The target was a YdhG-like domain-containing protein: MGQLALDWYRQAYACGGDITEVMHDGQPTLCVEGAAFVYVDVFSAHANLGFFQGAELPDPSNLLEGKGRFMRHVKLRVGAEVDEAALRELILAAYDDVKTRLKLDADV

The starting antibody Fv, its heavy (H:) and light (L:) chains each numbered sequentially, was: VH: QVQLQQSDAELVKPGASVKISCKASGYTSTMPGIHWAKQKPEQGLEWIGYIDGEYGKTKYNEKFKGKATLTADKSSSTAYMQLNSLTSEDSAVYFCKRGWFGHWGQGTTLTVSS VL: DIQMTQSPASLSVSVGETVTITCRASENINNKLAWYQQKQGKSPQLLVYAASKLEDGVPSRFSGSGSGTQYSLKINSLQSEDFGSYYCQHLWSYPFTFGGGTRLEIK

This is the structural model for those sequences.
């Protein structure tokens, strides 16, 4: 479980050189200038790749789960298939989105 | 800053094939997913499909299956679109785009002329 | 396939006016809508995504709104650099179809 989650977390970390890692509520979390966009949460039987603004991202492959206002996650299990290309698109979109949120905040 | 550089304009005869390239450069450590679109003069845009060069996965608009073939070279961060059995209906500007929210390439004009 | 019906097809307006462009989807797209600006001879540029989120560098005179099947792009106090073509695109399901476009011309 941990290695599967770390592989996807590393791909999210690779989206840009301006990404930093922090621990947020005990979870490894990726940020740009203090704004979080992705986290990892590991359980005994699965892991979650979390998206802080997941409700506003496209999800044409229906990977996102969750009932929060904005929070969504993708559930990962060893041996279960995931649409890797779609998940990479989602991660890239989350990175692009956090960059946009920062620029809007700076302008005000 | 990620930039997409497309290959030069092409003038080709009906029945031929053409391969258009889209090179991603700038700060990226993995190849982004590349989407393709077609625009005929004074007409709207049509989504052709996308390719993920890291996993080699493609998705096509059914309208373009058999017409377009998407490939990628991960080591050079370059996506390619091959168009087969060209007709005058394929004359258009073709754009590539990085992911859902990213930059577009400058466009590649294809002219199919008898 | 989801059809995107965009209106008007063209519009002649003066600098300083306010314009609204609309897009109707043939089914609910749950705010998964982008707006693009394309100046003549150039590639499209993203203005708005998620129906209402402004892309980096887009002036605040642009705003997106709507939900379900009905969406709008509004340009307040139009500037000379705003003339060109505008397109919507849904990102709800494959294929990602575009609206037919709106050509915004100087009067």
């Amino acid at each position: 479980m941990g290695q599967l989650a770390l592989d996807w977390y590393r791909q999210a970390y690779a989206c840009g050189g301006d990404i930093t890692e922090v621990m947020h509520d005990g979870q490894p979390t990726l940020c740009v200038e203090g704004a979080a966009f992705v986290y990892v949460d590991v359980f005994s039987a699965h892991a979650n790749l979390g998206f802080f603004q997941g409700a506003e991202l496209p999800d044409p492959s229906n990977l996102l789960e969750g009932k929060g206002r904005f929070m969504r996650h993708v559930k990962l299990r060893v041996g279960a298939e995931v649409d890797e290309a779609a998940l990479r698109e989602l991660i890239l979109a989350a990175y692009d989105d956090v960059k946009t949120r920062l620029k809007l905040d700076a302008d005000v | 800053q990620v930039q997409l550089q497309q290959s030069d304009a092409e003038l080709v005869k009906p029945g031929a094939s053409v391969k258009i390239s889209c090179k991603a450069s700038g700060y990226t450590s993995t190849m982004p997913g590349i989407h393709w679109a077609k625009q005929k003069p004074e007409q709207g845009l049509e989504w052709i499909g996308y390719i993920d060069g890291e996993y080699g996965k493609t998705k096509y608009n059914e309208k373009f299956k058999g017409k377009a073939t998407l490939t990628a070279d991960k080591s050079s961060s370059t996506a390619y679109m091959q168009l087969n059995s060209l007709t005058s209906e394929d004359s258009a500007v073709y754009f590539c785009k990085r992911g859902w929210f990213g930059h577009w390439g400058q466009g590649t004009t294809l002219t199919v002329s008898s | 396939d989801i059809q995107m019906t965009q209106s008007p097809a063209s519009l002649s307006v003066s600098v300083g006016e306010t314009v609204t462009i609309t897009c109707r989807a043939s089914e609910n797209i749950n705010n998964k809508l982008a707006w693009y600006q394309q100046k003549q001879g150039k590639s499209p540029q993203l203005l708005v995504y998620a129906a209402s989120k402004l892309e980096d560098g887009v002036p605040s005179r642009f705003s997106g709104s709507g939900s379900g099947t009905q969406y709008s792009l509004k340009i307040n106090s139009l500037q000379s650099e705003d003339f060109g073509s505008y397109y919507c695109q849904h990102l709800w399901s494959y294929p990602f179809t575009f609206g037919g476009g709106t050509r915004l011309e100087i009067k």

Every complex here was modelled, and every binding outcome is a prediction rather than a measurement.

## Design 1

We begin with H:M31F, H:W100S and L:L91A. Predicted binding was far weaker than for the starting Fv, our reference until a design bettered it. H:W100 had nestled against P58, P60, E89, L90 and A93 (target residues carry no prefix), L:L91 had touched P58, and H:M31 had made a backbone hydrogen bond to R88. The mutant could not be placed reliably, but shrinking two side chains around P58 plausibly left a hollow.

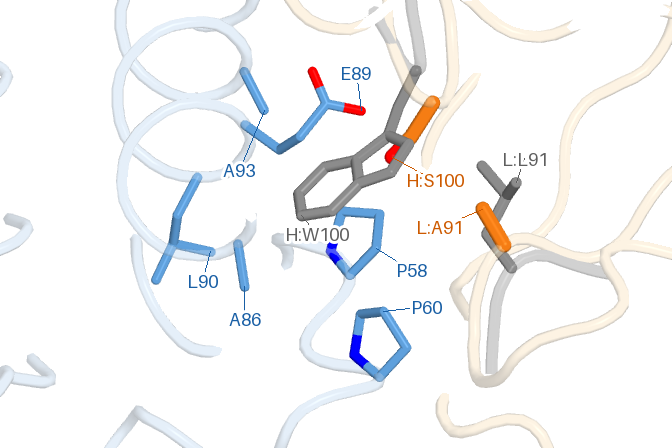
H:W100S and L:L91A overlaid on the reference pose near P58, P60 and E89, with old side chains gray, new ones orange and target residues blue. These views use one predicted model apiece and draw its polar contacts as dashes; the text follows the consensus of the predictions, so the two can differ.

## Design 2

Next came H:Y27R, H:H35Y and L:L54I, and the modelled interface deteriorated sharply. H:Y27 had lain against G16 and G17, H:H35 had hydrogen-bonded to E89, and L:L54 had only grazed T100. With no trustworthy pose, we can only infer that arginine suited the glycine surface less than a flat ring, or that tyrosine crowded E89.

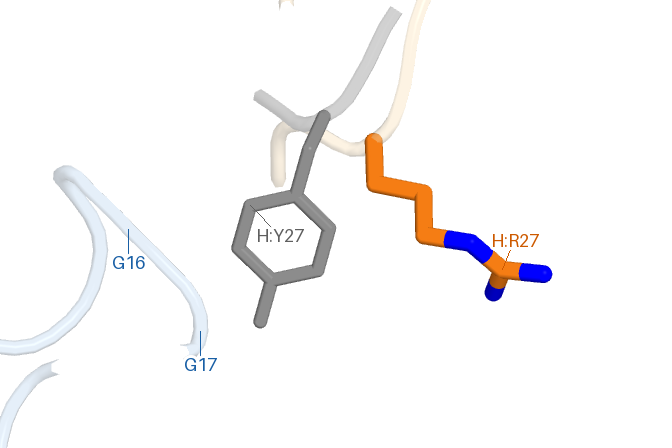
H:Y27R beside G16 and G17, overlaid on the reference pose.

## Design 3

Pairing H:G102L with L:L54I was predicted to weaken binding greatly. The glycine had brushed D96, whereas leucine found no stable partner; L:I54 still skimmed T100. Elsewhere, H:W100 left L90, and L:K32 lost its hydrogen bond to the L57 backbone. Perhaps replacing a flexible glycine distorted the heavy chain's third binding loop.

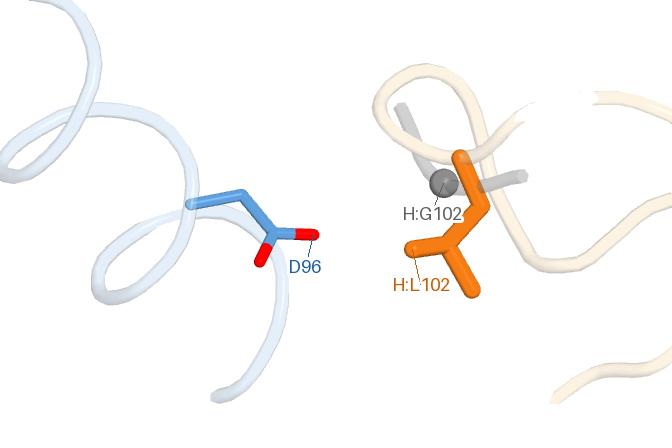
H:G102L shown with D96.

## Design 4

With H:S29V, H:Y55V and L:S93L, predicted binding was much weaker, and the pose was uncertain. Both serines had been marginal, but H:Y55 had rested against W8, E84 and R88 and hydrogen-bonded to Q11. A short, branched valine may have fitted poorly there, though its effect was not isolated.

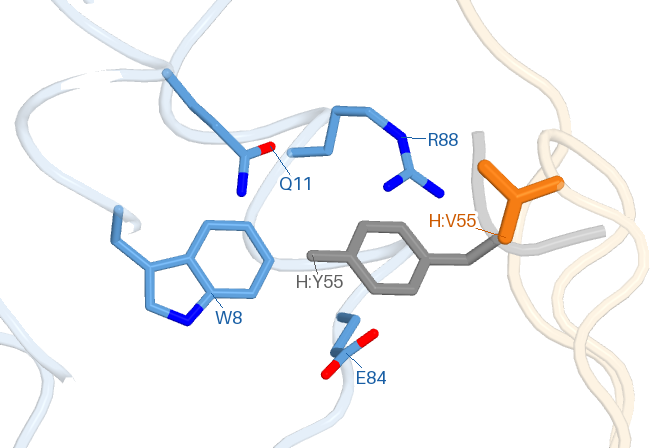
H:Y55V with W8, Q11, E84 and R88.

## Design 5

What about H:F101E, L:K53Y and L:D56Q? The modelled interface deteriorated badly, leaving no dependable pose. H:F101 had sat against P58, A93 and D96, L:K53 had formed salt bridges with E56 and D97, and L:D56 had been peripheral. Adding a negative charge near D96 while removing a positive one probably suited this acidic surface poorly.

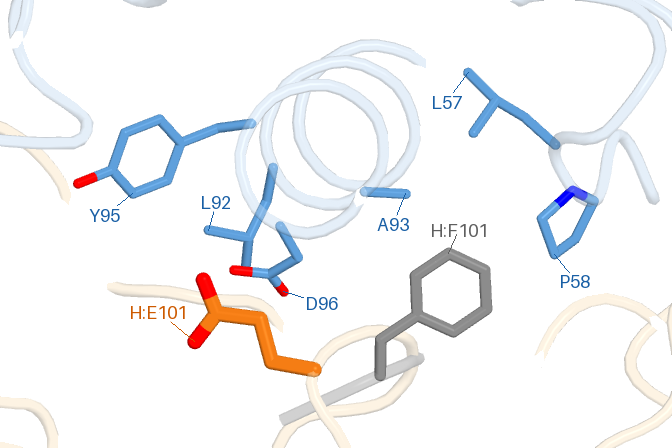
H:F101E near P58, A93 and D96, superimposed on the reference pose.

## Design 6

H:W100G, H:F101S and L:W92K together made predicted binding far weaker. The two heavy-chain rings had covered the nonpolar patch around P58 and A93, while L:W92 had scarcely reached P60. The new contacts were unresolved, but glycine and serine presumably offered too little bulk to cover that patch.

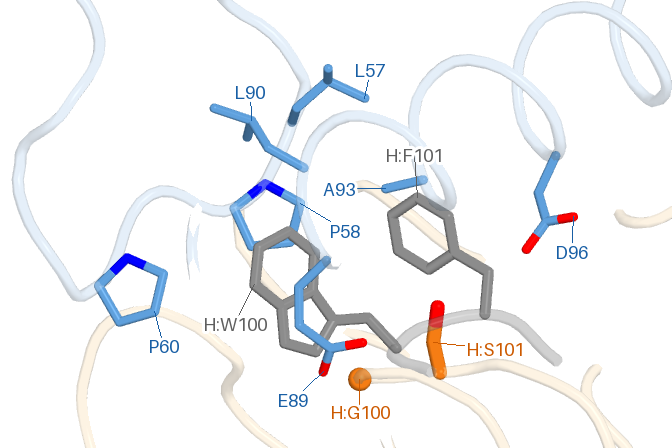
H:W100G and H:F101S near P58, P60 and A93, overlaid on the reference pose.

## Design 7

The mutations H:K57R, H:G102D and L:L54Q were predicted to weaken binding severely. H:K57 had paired with E84 and leaned on A85; the other two had made only glancing contact. Arginine kept the charge, whereas the new aspartate may have repelled D96 or strained its loop. Without a reliable complex, that remained conjecture.

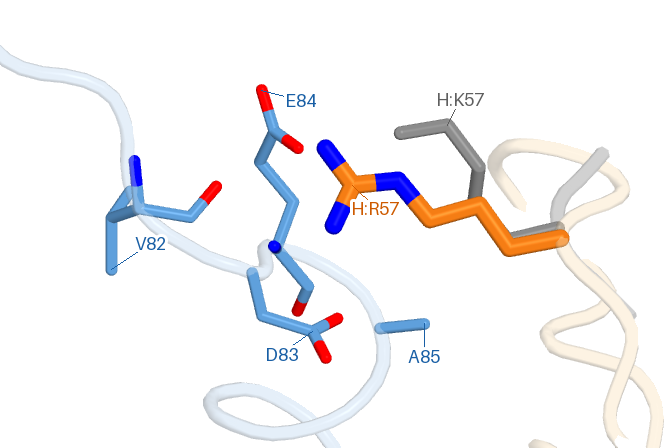
H:K57R near D83, E84 and A85, placed on the reference pose.

## Design 8

Here H:Y55F accompanied L:Y49L, and predicted binding was much weaker. Both mutations removed hydrogen-bonding hydroxyls: H:Y55 had bonded to Q11, and the framework residue L:Y49 to D97, while also lying against D97 and T100. No convincing pose emerged, and either loss could have mattered.

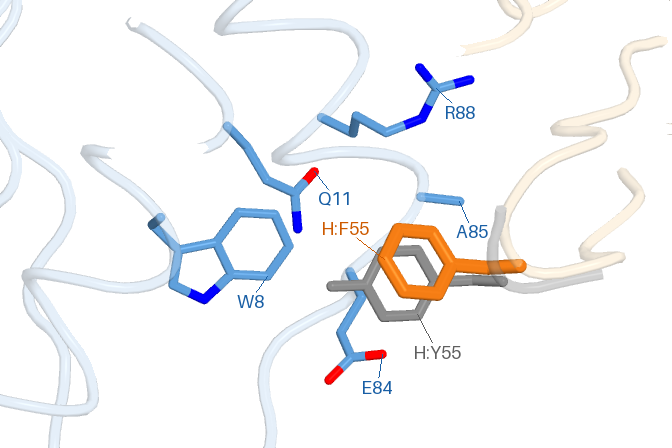
H:Y55F with W8, Q11, E84 and R88.

## Design 9

H:Y55F returned, now with L:A50L. The modelled interface deteriorated markedly. Phenylalanine retained W8, E84 and R88 but lost the Q11 bond, and L:L50 pressed against E56 and P58, where alanine had hardly reached E56. L:D56 gained a salt bridge to K103 as L:E55 lost its hydrogen bond to T100. These mixed changes did not readily explain so large a decline.

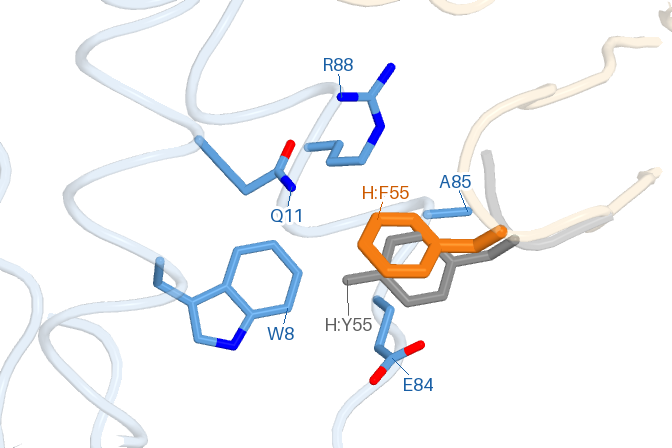
H:Y55F among W8, Q11, E84, A85 and R88.

## Design 10

Predicted binding was far weaker with H:G99H, L:K32H and L:D56S. L:K32 had touched L57 and P58 and hydrogen-bonded to the backbones of A55 and L57, which a shorter histidine might not reach. Replacing H:G99 could also have crowded E89 and L92. The model was too uncertain to distinguish these possibilities.

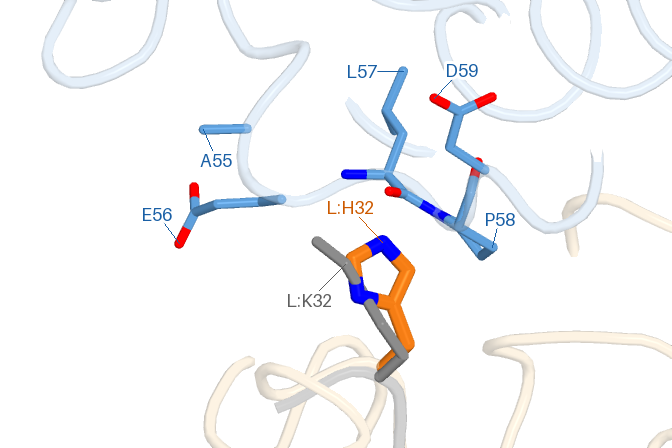
L:K32H beside A55, L57 and P58, overlaid on the reference pose.

## Design 11

Now consider H:D52L with H:W100I. The pair was predicted to weaken binding greatly, so the starting Fv remained the reference. H:D52 had touched A85 and formed a salt bridge with R88, which leucine cannot make. Isoleucine stayed hydrophobic but lacked tryptophan's breadth and its hydrogen bond to E89. No clear pose resulted, and the two effects could not be separated.

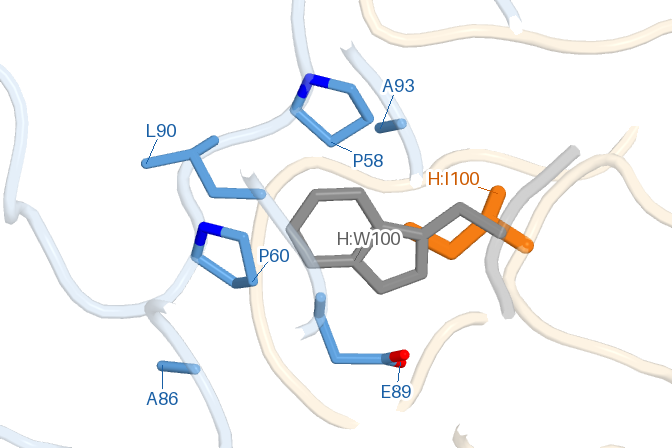
H:W100I near P58, P60 and E89, superimposed on the reference pose.

## Design 12

With H:Y55M and H:F101L, the modelled interface improved, and this design became the reference. Methionine kept only the E84 contact, while leucine held P58 and A93 but left D96. H:Y50 now met E89 and L:A50 met E56, although H:M31 lost its R88 bond and L:K32 its P58 contact.

So neither aromatic ring was essential, nor was the tyrosine's bond to Q11. Smaller hydrophobic side chains may have let the surfaces settle differently, but neither mutation could be credited alone.

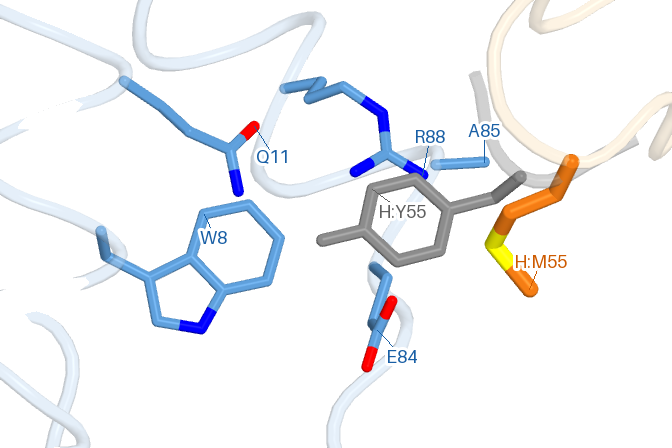
H:Y55M with W8, Q11, E84 and R88.

## Design 13

Adding L:L91M and L:S93T to that new reference made predicted binding much weaker. L:L91 had rested on P58, and L:S93 had just brushed P60. Both mutations look conservative, yet the complex could not be modelled with confidence. The space beside P58 may have favored leucine's particular shape.

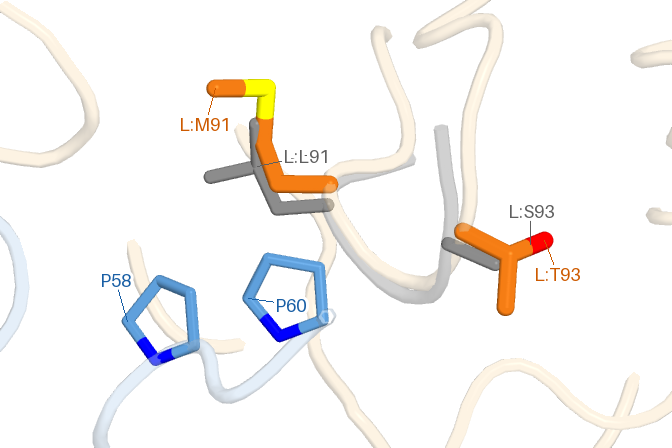
L:L91M and L:S93T near P58 and P60, overlaid on the reference pose.

## Design 14

After H:P32K and L:L91R, the modelled interface deteriorated steeply. H:P32 had grazed L92, and L:L91 had covered P58, so both mutations put charges beside nonpolar target residues. Burying a charge without a partner is costly, a plausible explanation in the absence of a settled pose.

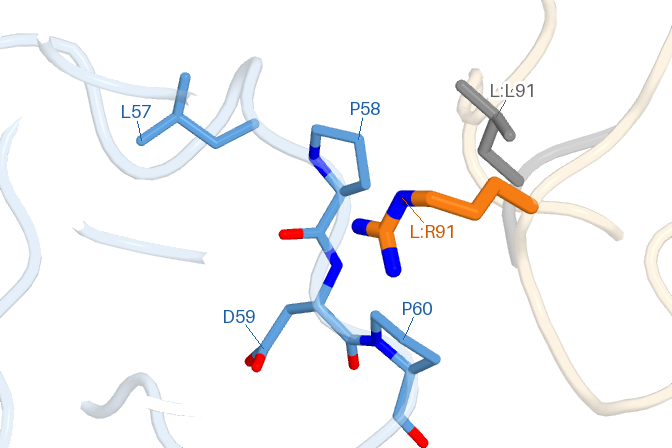
L:L91R near P58, D59 and P60, placed on the reference pose.

## Design 15

H:Y27V, H:G33N and L:K53Y gave far weaker predicted binding. Where glycine had only skimmed E89, asparagine hydrogen-bonded to it and to the A85 backbone, and H:T28 gained a bond to the A14 backbone. But H:V27 lost G16 and G17, and L:Y53, though touching E56 and R101, gave up the salt bridges to E56 and D97. H:Y50, H:K57 and L:A50 also lost packing. The new hydrogen bonds apparently did not repay those losses.

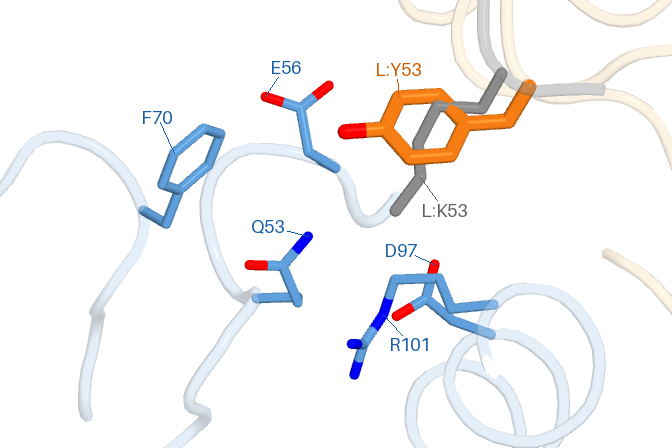
L:K53Y with E56, D97 and R101.

## Design 16

Then came H:Y27F and L:K32R, which were predicted to weaken binding substantially. Phenylalanine preserved the ring that had faced G16 and G17, and arginine the charge beside the A55 and L57 backbones. Arginine's broader tip may have fitted that site poorly, but there was no reliable pose to confirm it.

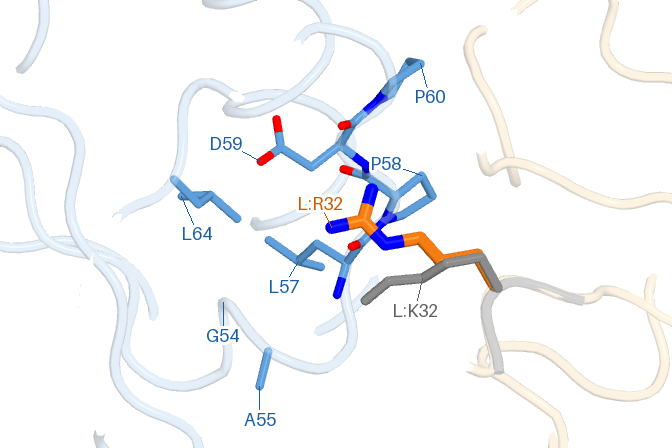
L:K32R beside A55, L57 and P58, overlaid on the reference pose.

## Design 17

Combining H:P32Y, H:W100I and L:W92K made predicted binding stronger, and all three were kept. Where proline had hardly reached L92, H:Y32 lay against C15, R88 and L92 and hydrogen-bonded to the Q11 backbone. H:I100 retained P58, P60 and E89 but released L90 and A93, while L:K92 stayed peripheral. H:R98 traded its D96 salt bridge for a bond to the C15 backbone. H:H35 and L:D56 gained packing, and L:K32 and L:A50 lost some.

The tyrosine was a likely contributor, though never tested alone. Notice that H:W100I and L:W92K had each appeared in a design that fared badly: a combination's outcome need not apply to every member.

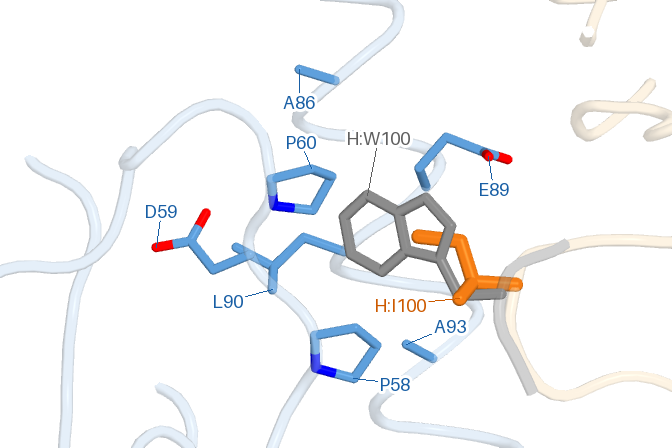
H:W100I with P58, P60, E89, L90 and A93.

## What the predictions favor

Design 17 was the best overall, with stronger predicted binding than the start and a confidently modelled interface. It carried H:P32Y, H:Y55M, H:W100I, H:F101L and L:W92K: VH: QVQLQQSDAELVKPGASVKISCKASGYTSTMYGIHWAKQKPEQGLEWIGYIDGEMGKTKYNEKFKGKATLTADKSSSTAYMQLNSLTSEDSAVYFCKRGILGHWGQGTTLTVSS VL: DIQMTQSPASLSVSVGETVTITCRASENINNKLAWYQQKQGKSPQLLVYAASKLEDGVPSRFSGSGSGTQYSLKINSLQSEDFGSYYCQHLKSYPFTFGGGTRLEIK

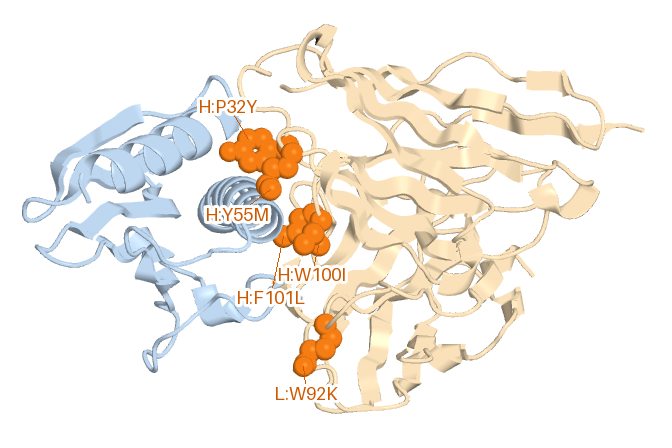
The final complex, with the target pale blue, the binder pale orange and side chains that differ from the start as orange spheres.

So what does this target want? Since mutations always came in groups, these lessons are inferences. The predictions favor hydrophobic cover over P58, P60 and A93, supplied by H:I100, H:L101, L:Y94 and L:F96. Medium aliphatic side chains sufficed at H:100 and H:101. They also favor aromatic rings at H:27, against G16 and G17, and at H:32, where tyrosine combined packing with a bond to the target backbone.

Around these, they favor matched polar partners: H:D52 for R88, H:H35 for E89, H:K57 for D83 or E84, L:K53 for E56 and D97, L:Y49 for D97, L:E55 for T100 and L:D56 for K103, with L:K32 and H:R98 reaching the target backbone.

They argue against tiny or charged replacements over the P58 patch, against replacing the glycines at H:99 and H:102, and against trading the salt bridges of H:D52 or L:K53 for uncharged bulk.